# Side-chain swaps in a nanobody designed against an ArsR family regulator

The target was a bacterial ArsR family transcriptional regulator.

Target sequence: MSVRRLHIGIRNAAERSTALREAMRRVASGDRPAEKAGLYFENIEELRRILTEKRLELLFAISRHRPESVHQLAGLVERDYKNVNTDITLLHGLGLVTLETKAGKGRAQVPKVPYDEIQVTIDLRNQRPAHAA

Starting nanobody, numbered sequentially along the chain: QVQLQESGGGLVQPGGSLRLSCAASGRIYVGLFRSWFRQAPGKEREFVAVAPNVFFEPFYADSVQGRFTVSRDDAKNTVYLQMNSLKPEDTAVYYCAIFGFILGQPLQPYWGQGTQVTVSS

A model of the two together, with the target as the first chain:
Amino acid sequence: MSVRRLHIGIRNAAERSTALREAMRRVASGDRPAEKAGLYFENIEELRRILTEKRLELLFAISRHRPESVHQLAGLVERDYKNVNTDITLLHGLGLVTLETKAGKGRAQVPKVPYDEIQVTIDLRNQRPAHAA
Amino acid sequence: QVQLQESGGGLVQPGGSLRLSCAASGRIYVGLFRSWFRQAPGKEREFVAVAPNVFFEPFYADSVQGRFTVSRDDAKNTVYLQMNSLKPEDTAVYYCAIFGFILGQPLQPYWGQGTQVTVSS
């Protein structure tokens, strides 16, 4: 049995650019893109601004309750639909949430969490704090 | 399913400009990379530009940096490539592509049919 794990870490702009360039080269040549599992933020401030407690609570609610729509999710977490939908859109853009359309036209979108665990790694040896001196 | 349709190609003189469009039909997840590739006769296909998303700045091949600009209109599910200062070396079939990664698993890229750009005096 394997745990589906999402990796989150910090990579500076140069490291992210290098990884993206390699992915582009592999896609262009028809090779399988190398798996670079994970979501990488430029620094800790960006990570904290994006992955807030309320957004993480949405991931827990989706995983635990399996709501059938974003509207239902908003009800479950007792938050305004507009704010929850904004958060879900952001999380979907990060790849943290997938959205599946129910069968039929104009169907509600069903949020899913396609992993079991999030692992965050912060390397203290070369990480610069957002508010350095 | 996602279908991509490029448009805007043509014949242009060196130093000229063209604007390519790629309209997508079907559902496109916001986190996927919307991108442009090209293939010149007798050469391998190469990347040209990747449009920005929420967490990534636009990215360009060195050969087009400063001359090409990628942008997107999410309401129309369309990505654009503004090509300025065109050179004969830019002659190629230009392809729109959408690809991405979820949990380390590459998604199968979606490719358009291509649009010809010819830069010739």

All structures and effects on binding described here came from computation rather than experiment.

## G31Y and L103Y

The first candidate put tyrosine at binder positions 31 in CDR1 and 103 in CDR3. The starting design could not be placed reliably on the target, so Gly31 and Leu103 had no assignable partners. Predicted affinity stayed about level. The placement remained uncertain, and neither swap was kept.

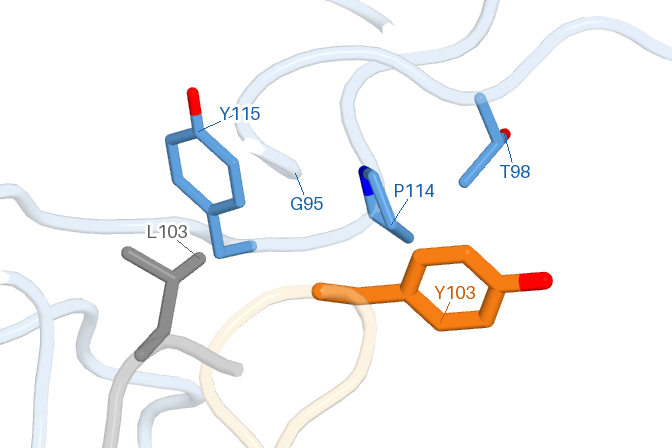
L103Y near target Gly95, Thr98, Pro114 and Tyr115, with the old binder laid onto the new pose, the old side chain gray, the new one orange and target residues blue. Throughout, dashed lines are the polar contacts of just the one model drawn; a bond that most other predictions lack is treated as absent in the text.

## F55L and P109V

Binder Phe55 in CDR2 and Pro109 in CDR3, likewise without known partners, became leucine and valine. The result was a predicted gain, and this candidate became the current lead. In the now credible complex, Leu55 nestled against target Leu39, Phe41 and Leu94, and its backbone hydrogen-bonded to target Arg16. Val109 rested on target Val27. Both covered nonpolar surface, a plausible source of the gain, though their shares could not be separated.

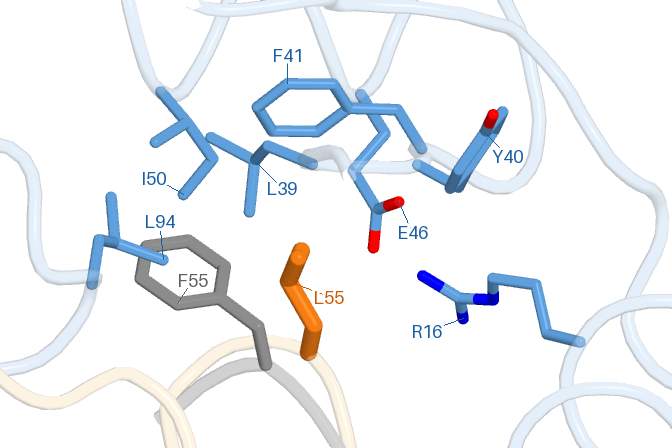
F55L among target Arg16, Leu39, Phe41 and Leu94.

## I28L and G104P

These swaps replaced binder Ile28, a CDR1 residue with no stable partner, and Gly104 in CDR3, whose backbone hydrogen-bonded to target Ser2. Predicted affinity hardly moved, and the current lead stood. Leu28 reached target Leu99, but Pro104 made no lasting contact and binder Gln105 left target Arg4. These changes may have offset each other.

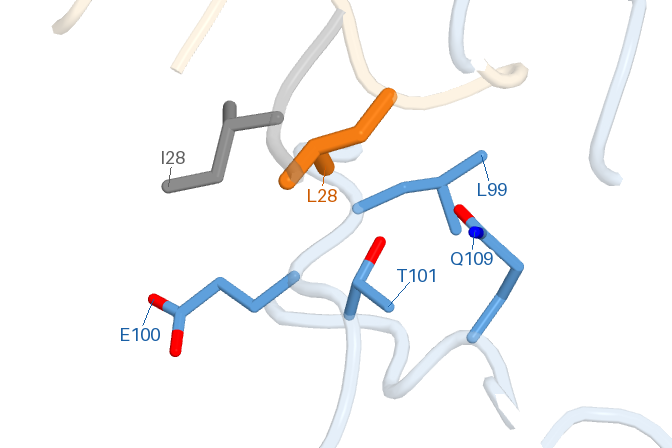
I28L near target Leu99, Glu100 and Thr101, with the old binder laid onto the new pose.

## I28T, Y29F, L55G and F101W

Besides Ile28, this candidate altered binder Tyr29, which grazed target His92, Thr98 and Leu99, and Leu55, which lay on target Leu39, Phe41 and Leu94. It also enlarged CDR3 Phe101, which touched target Pro33 and Ala37. A large predicted loss ruled it out. No reliable complex emerged, so contacts could not explain the result, although stripping away the Leu55 side chain was a reasonable suspect.

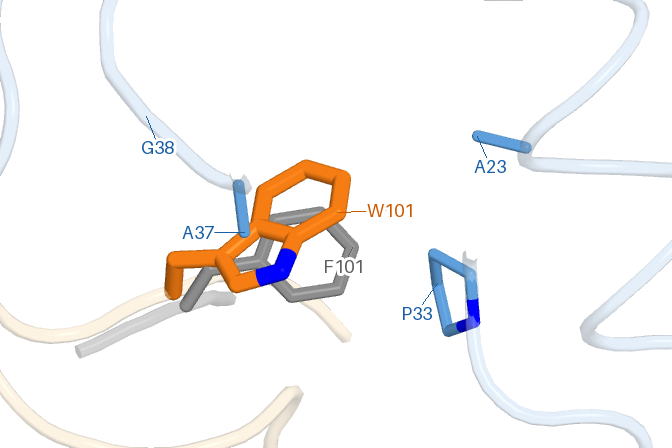
F101W near target Ala23, Pro33, Ala37 and Gly38, with the variant laid onto the earlier design's pose.

## L103P, G104D, P106G and L107Y

All four swaps fell in the binder's CDR3. Leu103 had lain against target Arg5 and His7, with a hydrogen bond between its backbone and that of Arg5. Gly104 had bonded to target Ser2, Pro106 had brushed target Arg32, and Leu107 had rested on target Pro33.

Predicted affinity rose, making this the current lead. The nanobody shifted, bringing Pro103 onto target Pro114 and Tyr115 and Asp104 into a salt bridge with target Arg4. Tyr107 covered target Arg32 and Pro33, while Gly106 had no steady partner. Binder Tyr29 gained hydrogen bonds to target Tyr115 and the Gly95 backbone. Moving the proline may have reshaped the loop favorably, but no single swap could be credited.

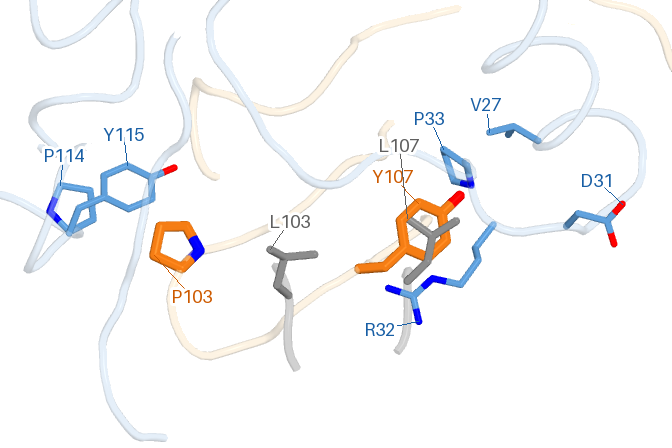
L103P and L107Y near target Arg32, Pro33, Pro114 and Tyr115, with the old binder laid onto the new pose.

## V54I, F99V, F101W and Y107W

In CDR2, binder Val54 had touched target Gly93 and Leu94. In CDR3, Phe99 had covered target Met24 and Val27, Phe101 target Lys36 and Ala37, and Tyr107 target Arg32 and Pro33. Swapping all four left predicted affinity essentially unchanged, and none was retained.

Ile54 met target Leu90 and Leu94, and Val99 kept both partners. Trp101 and Trp107 spread further, hydrogen-bonding to the target backbone at Gly38 and Glu35, respectively. However, binder Tyr29 lost both hydrogen bonds and binder Phe59 left target Ser17, so the larger rings may only have traded contacts.

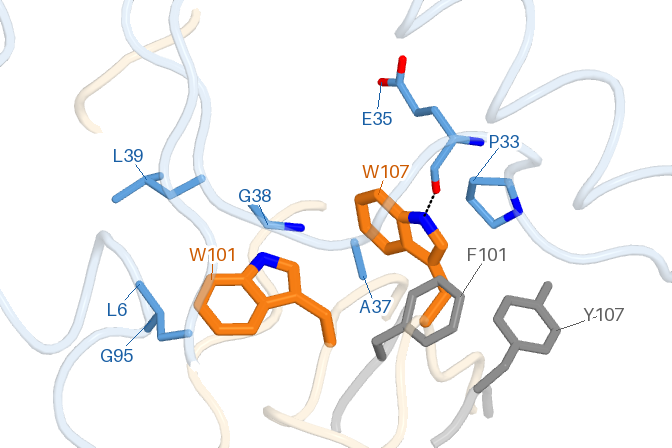
Y107W and F101W beside target Leu6, Pro33, Glu35, Ala37 and Gly38.

## V54I, L55G, F101Y and I102D

This candidate changed binder Val54 and Leu55, which shared target Leu94, along with Phe101, on target Lys36 and Ala37, and Ile102, which had no regular partner. Predicted affinity fell sharply, and the current lead was kept. In a shifted complex, Ile54 only skimmed target Leu90 and Leu94, and Gly55 only target Glu46. Tyr101 moved to target Tyr115, and Asp102 found no partner. Weakened nonpolar packing by CDR2 was a likely contributor.

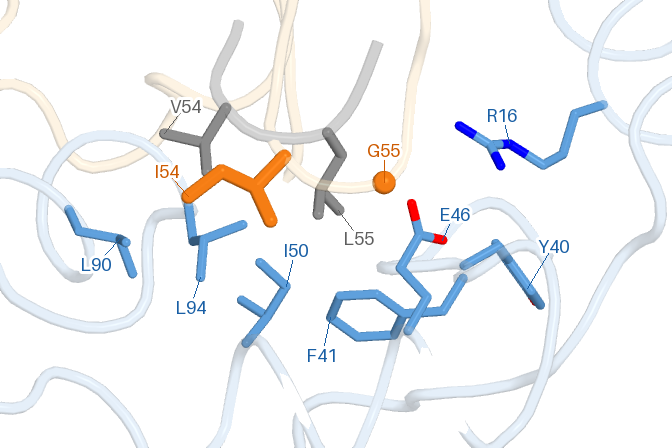
L55G and V54I near target Arg16, Phe41, Glu46, Leu90 and Leu94.

## R27S, G31L, L55Q and F56E

In the binder's CDR1, Arg27 had lightly touched target Glu100 and Thr101, and Gly31 target Gly95. In CDR2, Leu55 had occupied its nonpolar patch and Phe56 had leaned on target Arg16. The swaps brought a predicted loss and were discarded.

Ser27 and Leu31 made only glancing contacts as the nanobody shifted. Glu56 formed a salt bridge with target Arg16, but binder Asp62 lost one with target Arg21. Gln55 retained only target Leu94, suggesting that a polar amide was a poor substitute for leucine.

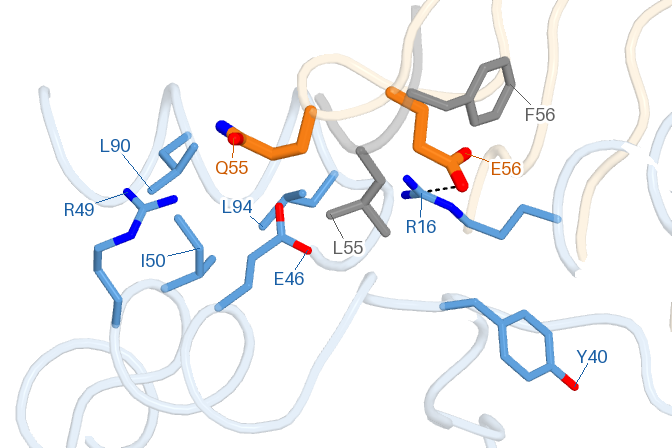
L55Q and F56E near target Arg16, Glu46, Ile50 and Leu94.

## R27I, L55D, F59D and D104M

Binder Arg27 and Leu55 were swapped again, together with CDR2 Phe59, which lay on target Ser17, Leu20 and Arg21, and Asp104, the partner of target Arg4. The predicted loss was large, and nothing was carried forward.

The complex shifted, leaving Ile27 unengaged and Met104 against target Arg4, Pro114 and Tyr115. Asp55 and Asp59 formed salt bridges with target Arg16 and Arg21, respectively, but gave up the nonpolar contacts, and Asp55 sat near the like charge of target Glu46. Exposed ion pairs compete with water and probably could not repay the lost packing.

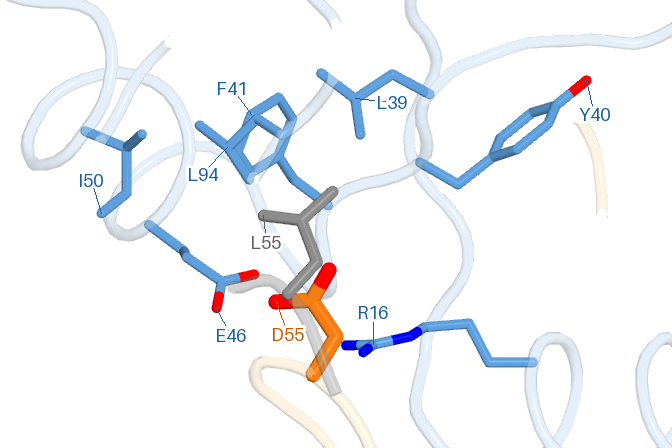
L55D among target Arg16, Leu39, Phe41, Glu46 and Leu94.

## V54P and F99I

Binder Val54, on target Gly93 and Leu94, became proline, while Phe99, on target Met24 and Val27, became isoleucine. Neither a gain nor a loss was predicted, so the current lead remained. Both residues kept their partners through a shift in the complex, with Pro54 adding target Leu90 and Ile99 adding target Pro33. These sites appeared to accept nonpolar side chains of varied shape.

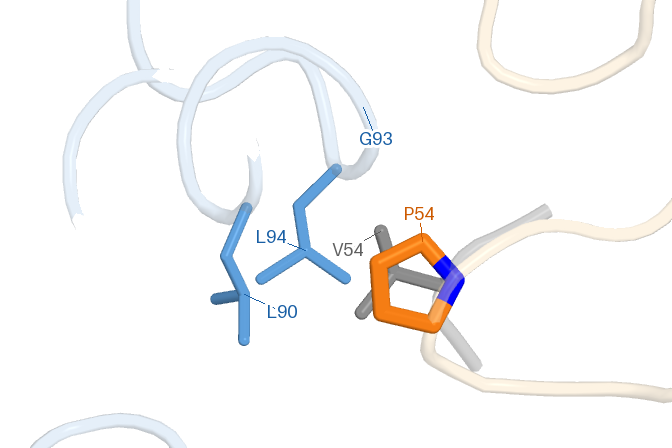
V54P beside target Leu90, Gly93 and Leu94.

## V54I and L55G

Here the swaps were confined to binder Val54, on target Gly93 and Leu94, and Leu55, on target Leu39, Phe41 and Leu94. Predicted affinity dropped steeply, and the candidate was set aside. Ile54 preserved the valine's contacts, and Gly55 kept the backbone bond to target Arg16 but none of the packing. Binder Tyr29 also lost its hold on target Thr98 and Tyr115. Since V54I had appeared in a neutral candidate, the missing leucine side chain was the likelier cause.

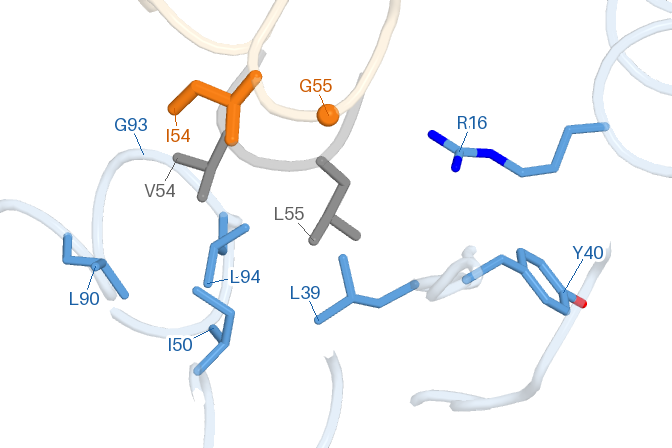
L55G and V54I near target Arg16, Leu39, Gly93 and Leu94.

## V30P and G31N

In CDR1, binder Val30 had rested on target His92, and Gly31 had just reached target Gly95. Their replacement yielded a predicted gain, and the pair entered the current lead. Pro30 lay against target His92 and Gly93, and Asn31 against target Leu94 and Gly95. A stiffer loop fitting closely over this helix end may have explained the gain, which came despite binder Tyr29 losing both hydrogen bonds.

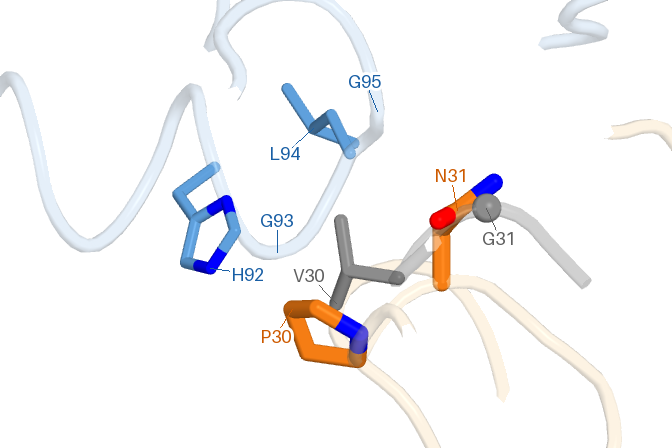
V30P and G31N beside target His92, Gly93, Leu94 and Gly95.

## P30S and F99I

This candidate replaced binder Pro30, on target His92 and Gly93, and Phe99, on target Met24 and Val27. Predicted affinity fell, and both swaps were dropped. Ile99 held its partners, but the nanobody shifted, Ser30 merely grazed target Gly95, and binder Asn31 lost its packing. F99I had been tolerated earlier alongside V54P, so suspicion fell mainly on losing the proline.

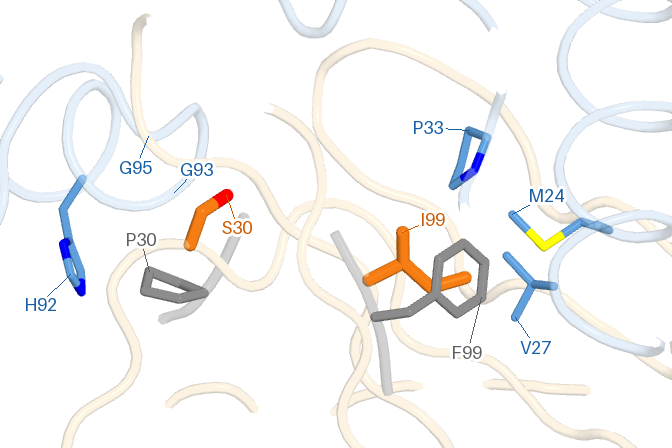
F99I and P30S near target Met24, Val27, His92, Gly93 and Gly95.

## F101L and Q105E

Binder Phe101 had spanned target Glu35, Lys36 and Ala37, whereas Gln105, also in CDR3, had no consistent partner. A predicted loss followed the two swaps, leaving the current lead in place. Leu101 reached only target Ala37, Glu105 remained unengaged, and binder Pro103 lost target Tyr115. Leucine probably covered this target loop less well than a broad ring, though the added charge might also have mattered.

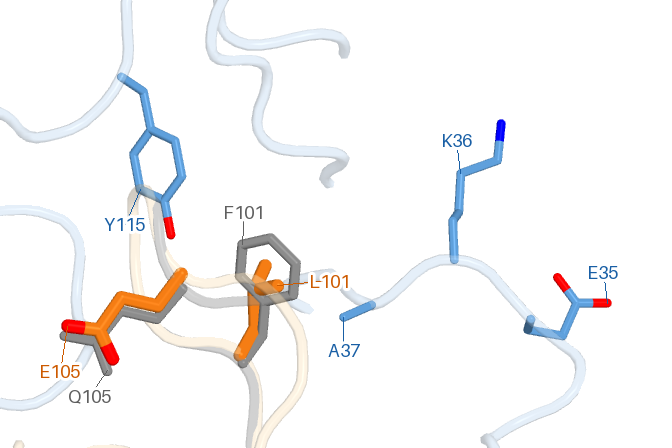
F101L and Q105E near target Glu35, Lys36, Ala37 and Tyr115.

## F56G and F101L

The same swap of Phe101 was paired with one at binder Phe56, which by now only brushed target Arg16. Predicted affinity fell a long way, and neither was adopted. Leu101 again touched only target Ala37, and Gly56 had no stable contact. Binder Leu55 lost its bond to target Arg16, Pro30 left target Gly93, and Asn31 left target Leu94. The steeper fall suggested that Phe56 helped hold the neighboring loops in shape.

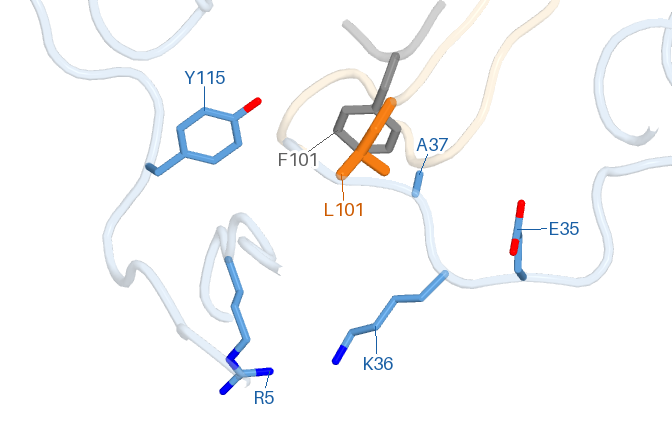
F101L near target Glu35, Lys36 and Ala37.

## N31D and F99R

Charges were introduced at binder Asn31, on target Leu94 and Gly95, and Phe99, on target Met24 and Val27. The outcome was a large predicted loss, and the current lead was retained. No trustworthy complex remained to inspect. Burying either charge against uncharged surface could have been costly, particularly arginine on the nonpolar helix face.

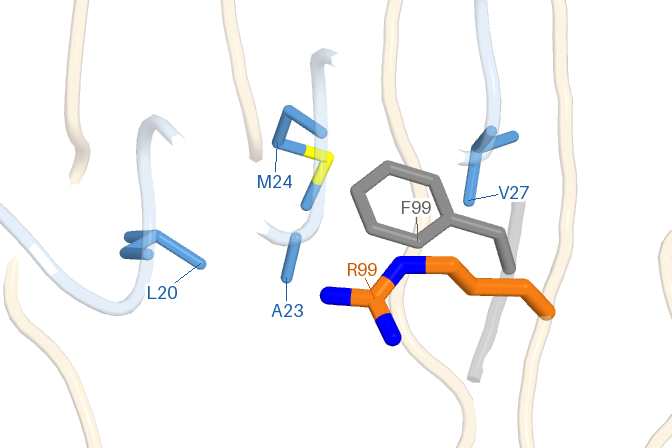
F99R near target Leu20, Ala23, Met24 and Val27.

## The resulting design and the target's preferences

The best design carried V30P, G31N, F55L, L103P, G104D, P106G, L107Y and P109V. It had a confidently modelled interface and a large predicted gain over the start.

Final nanobody: QVQLQESGGGLVQPGGSLRLSCAASGRIYPNLFRSWFRQAPGKEREFVAVAPNVLFEPFYADSVQGRFTVSRDDAKNTVYLQMNSLKPEDTAVYYCAIFGFIPDQGYQVYWGQGTQVTVSS

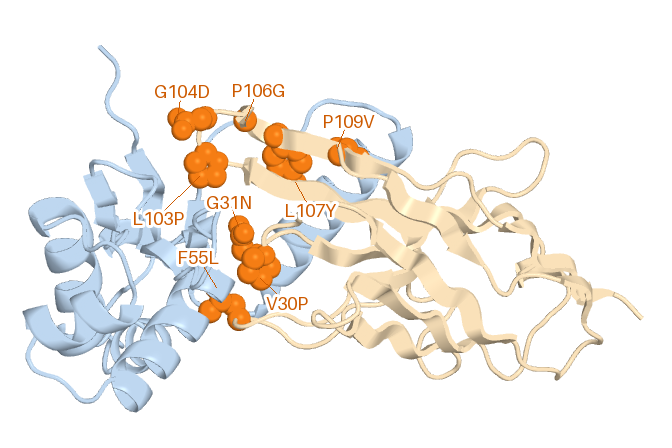
The whole final complex, with the target pale blue, the binder pale orange and side chains that differ from the start as orange spheres.

The predictions favored broad nonpolar cover of the target helix bearing Leu20, Met24, Val27 and Ala28. Binder Phe33, Phe59 and Phe99 supplied it together with framework Phe37 and Phe47, Val50 and Trp111, while binder Asp62 paired with target Arg21. They also favored leucine at binder position 55, against target Leu39, Phe41 and Leu94, flanked by a nonpolar residue at 54 and phenylalanine at 56.

Elsewhere, the modelled preference was for binder Pro30 and a neutral Asn31 over target His92 to Gly95, and an aromatic ring at binder 101 along target Glu35 to Ala37. Binder Pro103 sat on target Pro114 and Tyr115, and binder Tyr107 on target Pro33.

The predictions argued against glycine or polar side chains at binder position 55, glycine at 56, serine at 30, leucine at 101 and charge at 31 or 99, although each was tested only in combination. Above all, they favored preserving nonpolar packing over exchanging it for salt bridges.